Target, a protein annotated as YbhB and YbcL, from Gammaproteobacteria: MAKIQIIVGTVEGTAWKAAQSAAVIMEKLGHQAEVNEETTPQDLLRDSNEILLVCCSTTGNGEIPRNIYPVYSALDNEVLDLSGRRYGVIALGDRGYPRFAHAGLLLEDAFYRSGARRIGDILTIDAQVEDRPHFAAAIWAKDWVNDIGHELH

Starting design, a 90-residue minibinder: MSEELRRRLRRVSRMSREAFKKIAREEGLSPEETREALAEAERQLDPSDGELYELFIEQGFSDEELERAARRLVRSYIRRWRRRRRRRAA

Structure prediction before any mutation:
């Protein structure tokens, strides 16, 4: 059983629905999954046993949503040390815009540079071809938690 | 789609609507805010919501587990609605 904190960056709420759908699947499979509704930078360090899951949409100009920007800023300025931590990434974007899924990829890089190491592949969800981002997140989460079990043992 | 699957999906939809007022109250919405949030939610209904519950059924969810999933998604919606509404009111 893993403990998972899901941190969410979004403007329109799509990433919230994706995060909650993933959490539903992870809980069905016997894991503890919490979607942090108002993540602060310090929340990442609240429990060293938590595996972190970033679920982040991208603004039209490739920017990080305002609600998660303090987290990104703290990581990017090397304020937080995530050594020994593991994480996953769900990056939402739209290939009709420059810098597809860029906010999620920036967060992924910031996690890595802060000492964390990713479990599994990054999920990118393209609004141009995926009408069901929450469905895609739920399917991915089923496979991702198998990767957690494999990598931690 | 089997008749059993359709019946289960209708039950989840009905339970979600019936639970909406209770959850909105738990989250601090007034009766007027609750009516507004529910009306907005119903205008935004998407067929892919049903497909998500079909996936859950395929994963072996019981009707009780489906209800719990629906309540989680409703609560998340209400919390986001409240944050948006209070940002505008400030």
């Amino acid at each position: 059983m893993a403990k998972i904190q899901i941190i969410v960056g979004t403007v329109e709420g799509t990433a919230w629905k994706a995060a909650q759908s993933a959490a539903v699947i992870m809980e069905k499979l016997g894991h503890q999954a919490e979607v942090n509704e108002e993540t602060t930078p310090q929340d990442l360090l609240r429990d060293s046993n938590e595996i972190l899951l970033v679920c982040c949409s991208t603004t039209g100009n490739g920017e990080i949503p305002r609600n998660i920007y303090p987290v990104y800023s703290a990581l990017d300025n090397e304020v937080l040390d995530l050594s020994g931590r593991r994480y996953g990434v769900i990056a939402l974007g739209d290939r009709g815009y420059p810098r597809f899924a860029h906010a999620g990829l920036l967060l992924e890089d910031a996690f890595y540079r802060s000492g964390a190491r990713r479990i599994g592949d990054i999920l990118t969800i393209d609004a141009q071809v995926e009408d069901r981002p929450h469905f895609a997140a739920a399917i991915w989460a089923k496979d991702w938690v198998n990767d957690i079990g494999h990598e931690l043992h | 789609m089997s008749e059993e699957l359709r019946r289960r999906l209708r039950r989840v939809s009905r339970m979600s609507r019936e639970a909406f007022k209770k959850i909105a109250r738990e989250e601090g919405l007034s009766p007027e805010e609750t009516r507004e949030a529910l009306a907005e939610a119903e205008r935004q209904l998407d067929p892919s919501d049903g497909e998500l519950y079909e996936l859950f059924i395929e994963q072996g969810f019981s009707d009780e587990e489906l209800e719990r999933a629906a309540r989680r998604l409703v609560r998340s919606y209400i919390r986001r609605w409240r944050r948006r509404r209070r940002r505008r009111a400030a």

The site lay mainly on two helical stretches of the target. V24, I25, F135, A138 and I139 formed a hydrophobic patch, bordered by W16, Q20, S21 and H134 and by the charged K17, E27, K28, E37, E38, R132 and K142. The binder met it with helix 3, helix 4 and the loop between them.

All structures and binding effects described here were computed, not measured. Each variant was made from the best design up to that point, called the template, and compared with it.

## Variant 1: F56->M

F56->M probably impaired binding, according to the prediction. On binder helix 3, F56 had rested against the target's V24 and I25, whereas methionine reached only V24. Binder L55 picked up I25 and binder E51 settled against the target's R132, but a flexible chain apparently made a poor substitute for the ring. F56 stayed.

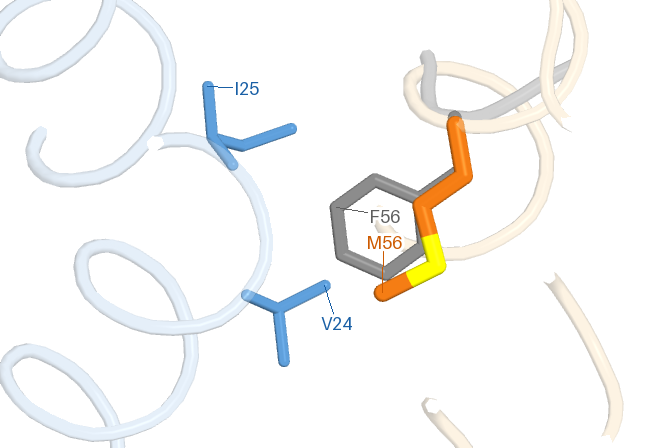
F56->M, with the old side chain in gray, the new one in orange and the target's V24 and I25 in blue. Each close-up shows one of several predicted models, with close polar atoms joined by dashes; the description keeps to bonds found in a majority of the models.

## Variant 2: R72->H

Predicted binding after R72->H was sharply reduced. R72, on binder helix 4, had made a hydrogen bond to the target's Q20 and a salt bridge to its E27. Histidine, shorter and mostly uncharged, kept only the hydrogen bond. Binder G60 and A69 also lost touch with the target's K28 and V24, respectively, so the damage may have spread beyond the salt bridge. The mutation was dropped.

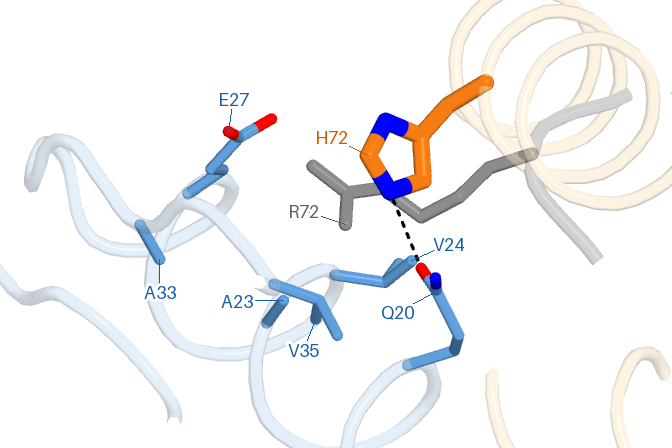
R72->H among the target's Q20, A23, V24, E27, A33 and V35.

## Variant 3: L73->F

With the template as the baseline, L73->F raised predicted affinity. Leucine, on binder helix 4, had touched only the target's Q20. Phenylalanine kept that contact and extended to S21 and V24, likely because its broad ring covered more of the target helix. This variant became the template.

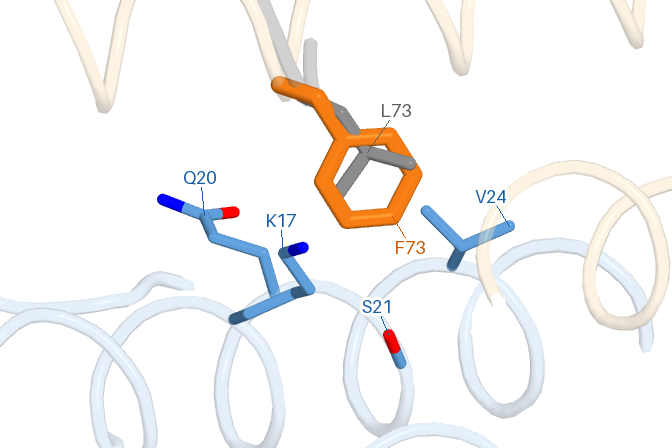
L73->F beside the target's K17, Q20, S21 and V24.

## Variant 4: R80->Q

When R80->Q was introduced into the template, modelled binding was essentially unchanged. Farther along binder helix 4, arginine had lain against the target's W16. Glutamine did the same and added a hydrogen bond to it. Such bonds often bring little at the edge of an interface, where they replace bonds to water. R80 was retained.

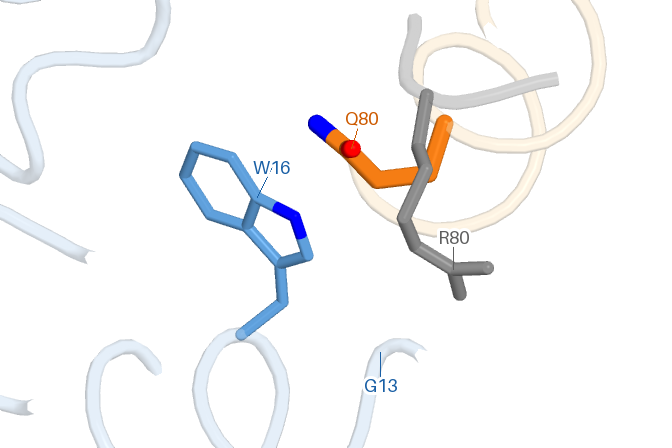
R80->Q near the target's G13 and W16.

## Variant 5: F61->L

Following F61->L, computed affinity held. From the binder's connecting loop, F61 had touched the target's V24, I25 and K28, while leucine reached only K28. The ring's contacts with V24 and I25 thus seemed dispensable, at least with another hydrophobic residue in its place. The template kept F61.

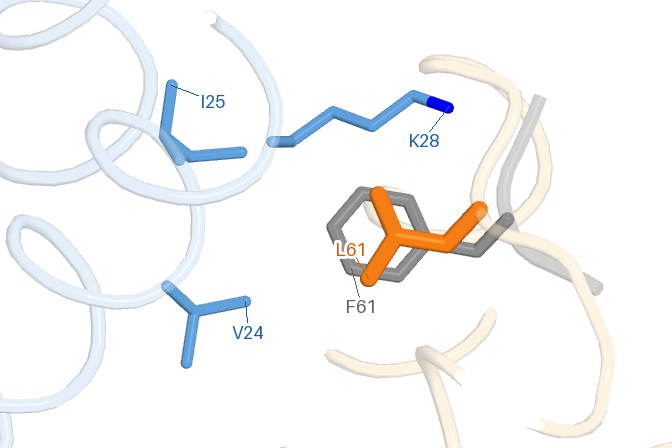
F61->L with the target's V24, I25 and K28.

## Variant 6: R80->S

R80->S probably made no difference to binding in the model. Unlike arginine, serine only grazed the target's W16. Other contacts shifted both ways: binder L55 gained the target's A138 and I139, for example, while binder Q59 lost a hydrogen bond to the target's K142. Together with the glutamine result, this suggested that binder position 80 contributed little. Serine was not carried forward.

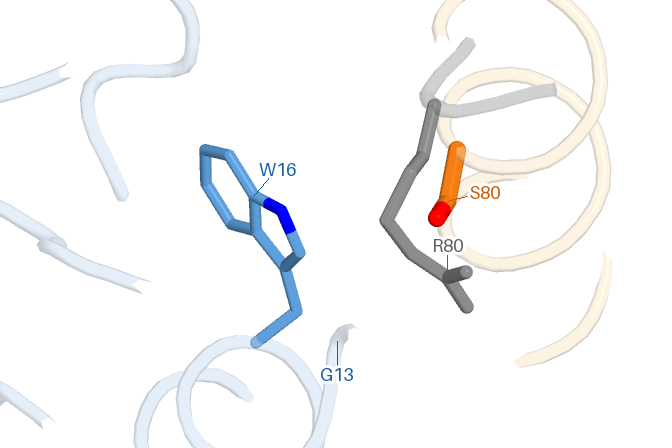
R80->S near the target's G13 and W16.

## Variant 7: Y77->E

Predicted binding after Y77->E appeared unchanged. Neither tyrosine nor glutamate at this position on binder helix 4 made a lasting contact with the target, which may be why so different a side chain was tolerated. Binder R72 gained a hydrogen bond to the backbone of the target's A33, without evident benefit. Y77 stayed.

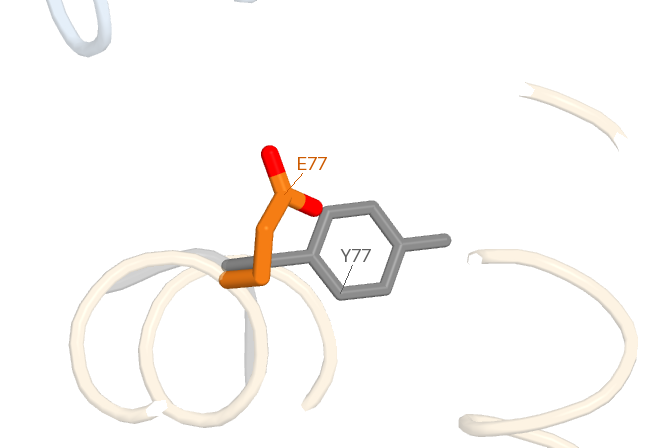
Y77->E, with no target residue near enough to be drawn.

## Variant 8: D49->Y

Relative to the template, D49->Y lowered computed affinity. D49, on binder helix 3, had formed a salt bridge with the target's K17. Tyrosine lay against that lysine but could not pair with its charge, a plausible cause of the decline. Binder F73 also lost the target's V24, though binder E51 gained packing against the target's R132. D49 was kept.

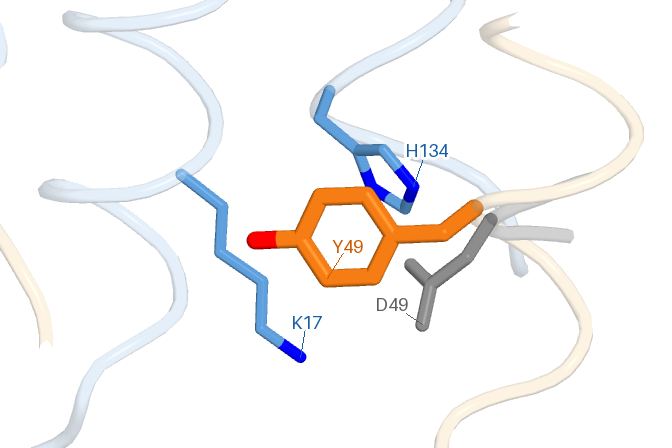
D49->Y beside the target's K17 and H134.

## Variant 9: F56->I

When F56->I was introduced, predicted binding was greatly weakened. Isoleucine kept the target's V24 but lost I25, and binder F61 lost I25 as well. Isoleucine branches close to the backbone and lacks the ring's reach, so it may have both fitted poorly and unsettled its neighbor. The template was unchanged.

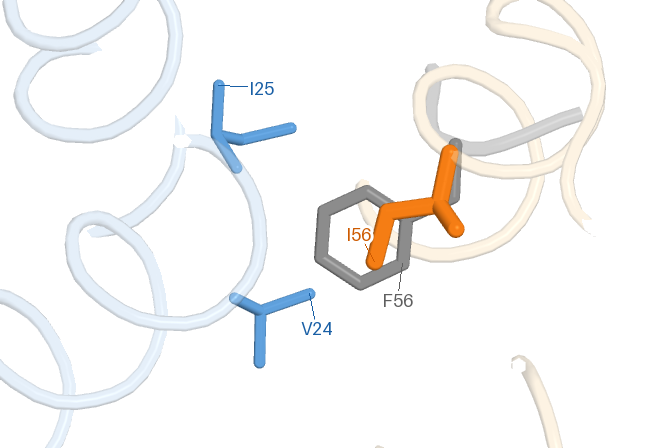
F56->I with the target's V24 and I25.

## Variant 10: A69->P

As a result of A69->P, expected affinity fell steeply. A69, on binder helix 4, had sat against the target's V24. The proline variant could not be placed reliably on the target, leaving no new contacts to interpret. Proline lacks the backbone hydrogen that helical bonding needs, so a distorted helix was a reasonable guess. A69 stayed.

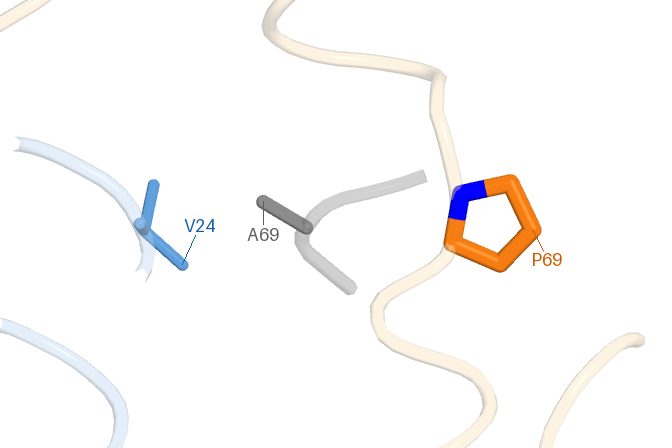
A69->P near the target's V24, with the variant laid onto the template's pose.

## Variant 11: F61->Q

F61->Q was predicted to impair binding. Like leucine in this binder loop, glutamine kept the target's K28 and lost V24 and I25, so its own contacts did not explain why it fared worse. Its polar amide may have been unwelcome among hydrophobic neighbors. Binder Q59 and F73 also came away from the target's K142 and V24, respectively, while binder S76 gained a hydrogen bond to the target's E37. The mutation was dropped.

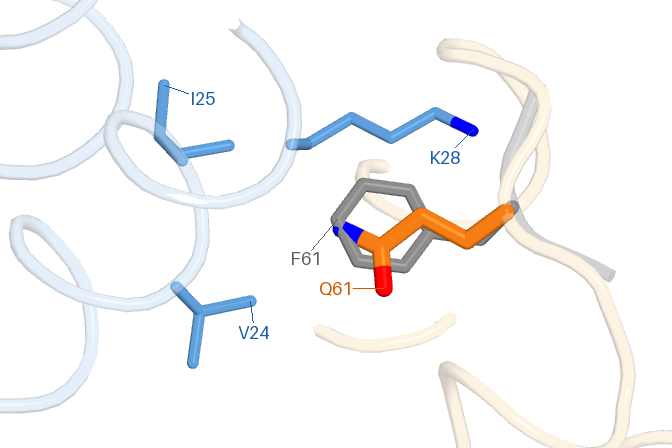
F61->Q with the target's V24, I25 and K28.

## Variant 12: F56->L

Modelled binding after F56->L was reduced. Leucine touched the target's V24 and I25 just as phenylalanine had, so the contacts gave no explanation. Alongside methionine and isoleucine, the result suggested that binder position 56 needed the size or flat shape of a ring, and that hydrophobicity alone was insufficient. F56 remained.

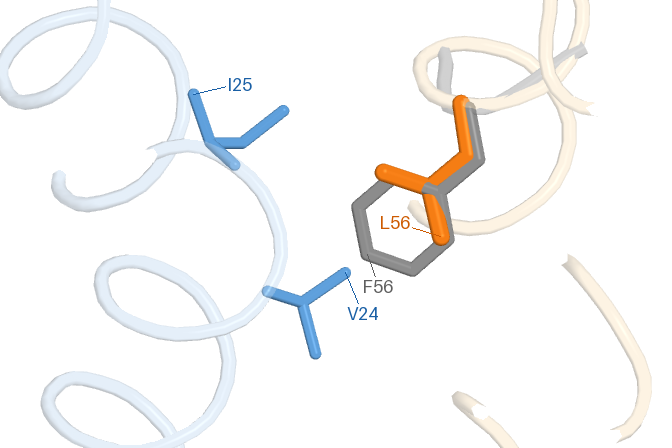
F56->L with the target's V24 and I25.

## Variant 13: L55->W

Against the template, L55->W raised predicted affinity. In the template, L55 on binder helix 3 had touched only the target's F135. Tryptophan spanned I25, F135, A138, I139 and K142, bridging both helical stretches of the site and presumably burying more nonpolar surface.

Its neighbors adjusted. Binder Q59 took over contact with the target's I25 from binder F56, binder L52 exchanged the target's S21 for F135, and binder S48 lost its hydrogen bond to the target's H134. This variant, carrying both W55 and F73, became the template.

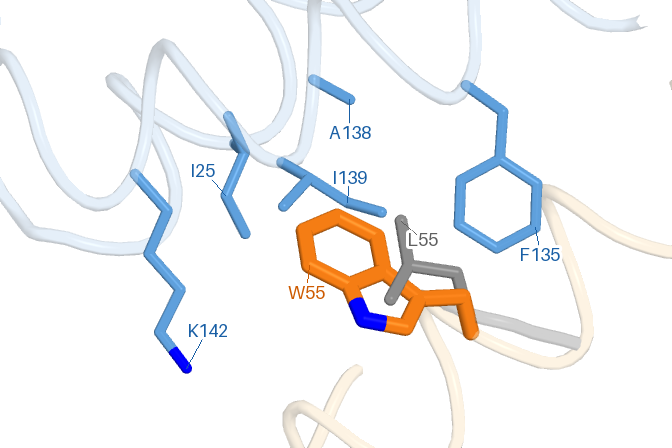
L55->W among the target's I25, F135, A138, I139 and K142.

## Variant 14: F56->Y

When F56->Y was introduced into the new template, computed binding stayed about the same. Binder F56 had by then touched only the target's V24. Tyrosine preserved that contact and added a hydrogen bond to the backbone of the target's S21. This fitted the idea that the ring mattered, with little net gain from the hydroxyl. The template kept F56.

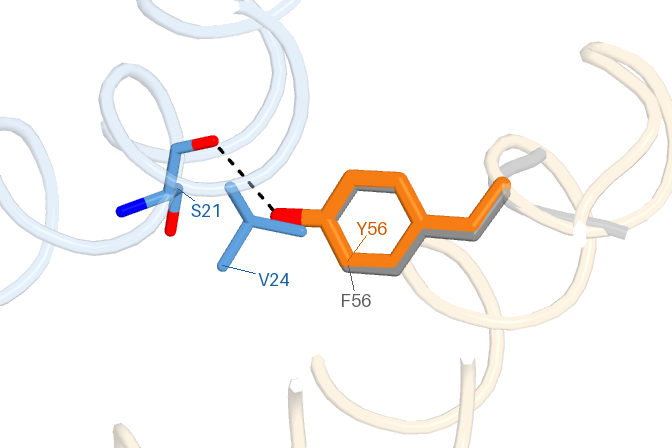
F56->Y beside the target's S21 and V24.

## Variant 15: F56->Q

As a result of F56->Q, predicted affinity decreased. Glutamine scarcely reached the target's V24, where the ring had rested, and binder F73 lost V24 too. Among other shifts, binder S76 traded packing against the target's Q20 for contact with its W16. A flexible polar side chain likely left the hydrophobic patch less well covered. The mutation was not kept.

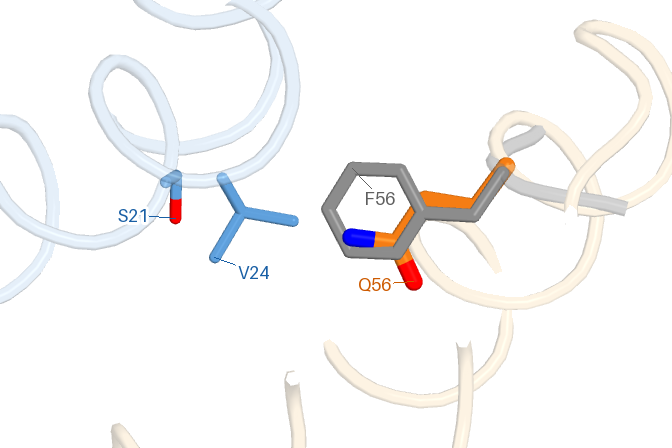
F56->Q beside the target's S21 and V24.

## Variant 16: A69->M

A69->M was predicted to impair binding severely. Methionine touched the target's V24 as alanine had, and binder S76 gained a hydrogen bond to the target's E37, so the contacts did not account for the drop. The longer side chain may have crowded a spot where binder helix 4 ran close to the target. A69 was retained.

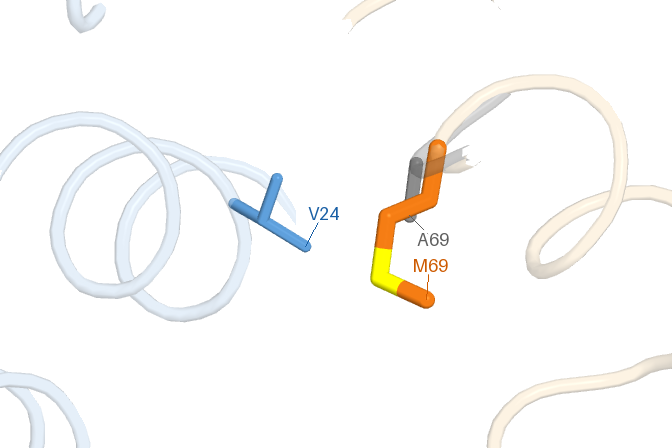
A69->M next to the target's V24.

## The resulting design and its lessons

The best design carried L55->W/L73->F and was predicted to bind far better than the start, with a confidently modelled interface.

Final sequence: MSEELRRRLRRVSRMSREAFKKIAREEGLSPEETREALAEAERQLDPSDGELYEWFIEQGFSDEELERAARRFVRSYIRRWRRRRRRRAA

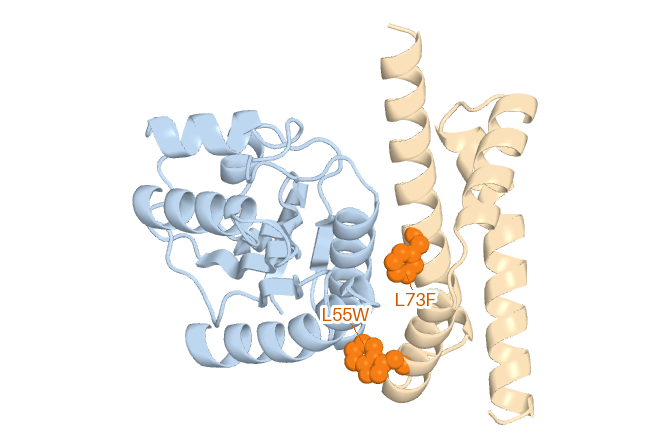
The final complex, with the target in pale blue, the binder in pale orange and the side chains from L55->W/L73->F as orange spheres.

The predictions favored aromatic side chains over the target's hydrophobic patch: tryptophan at binder position 55 to reach from the target's I25 to its F135 and I139, phenylalanine at 73 along the target's Q20, S21 and V24, and phenylalanine or tyrosine at 56. Binder position 61 accepted either phenylalanine or leucine, while 69 did best as a small alanine. Around this core, the predictions favored complementary charges, with binder D49 facing the target's K17 and binder R72 facing its E27. Binder positions 77 and 80 tolerated the mutations tried but gained nothing from them.

The binder changes to avoid, by these predictions, were removing the ring at 56, putting polar glutamine at 61, placing proline or a long side chain such as methionine at 69, and giving up the salt bridge at 49 or 72.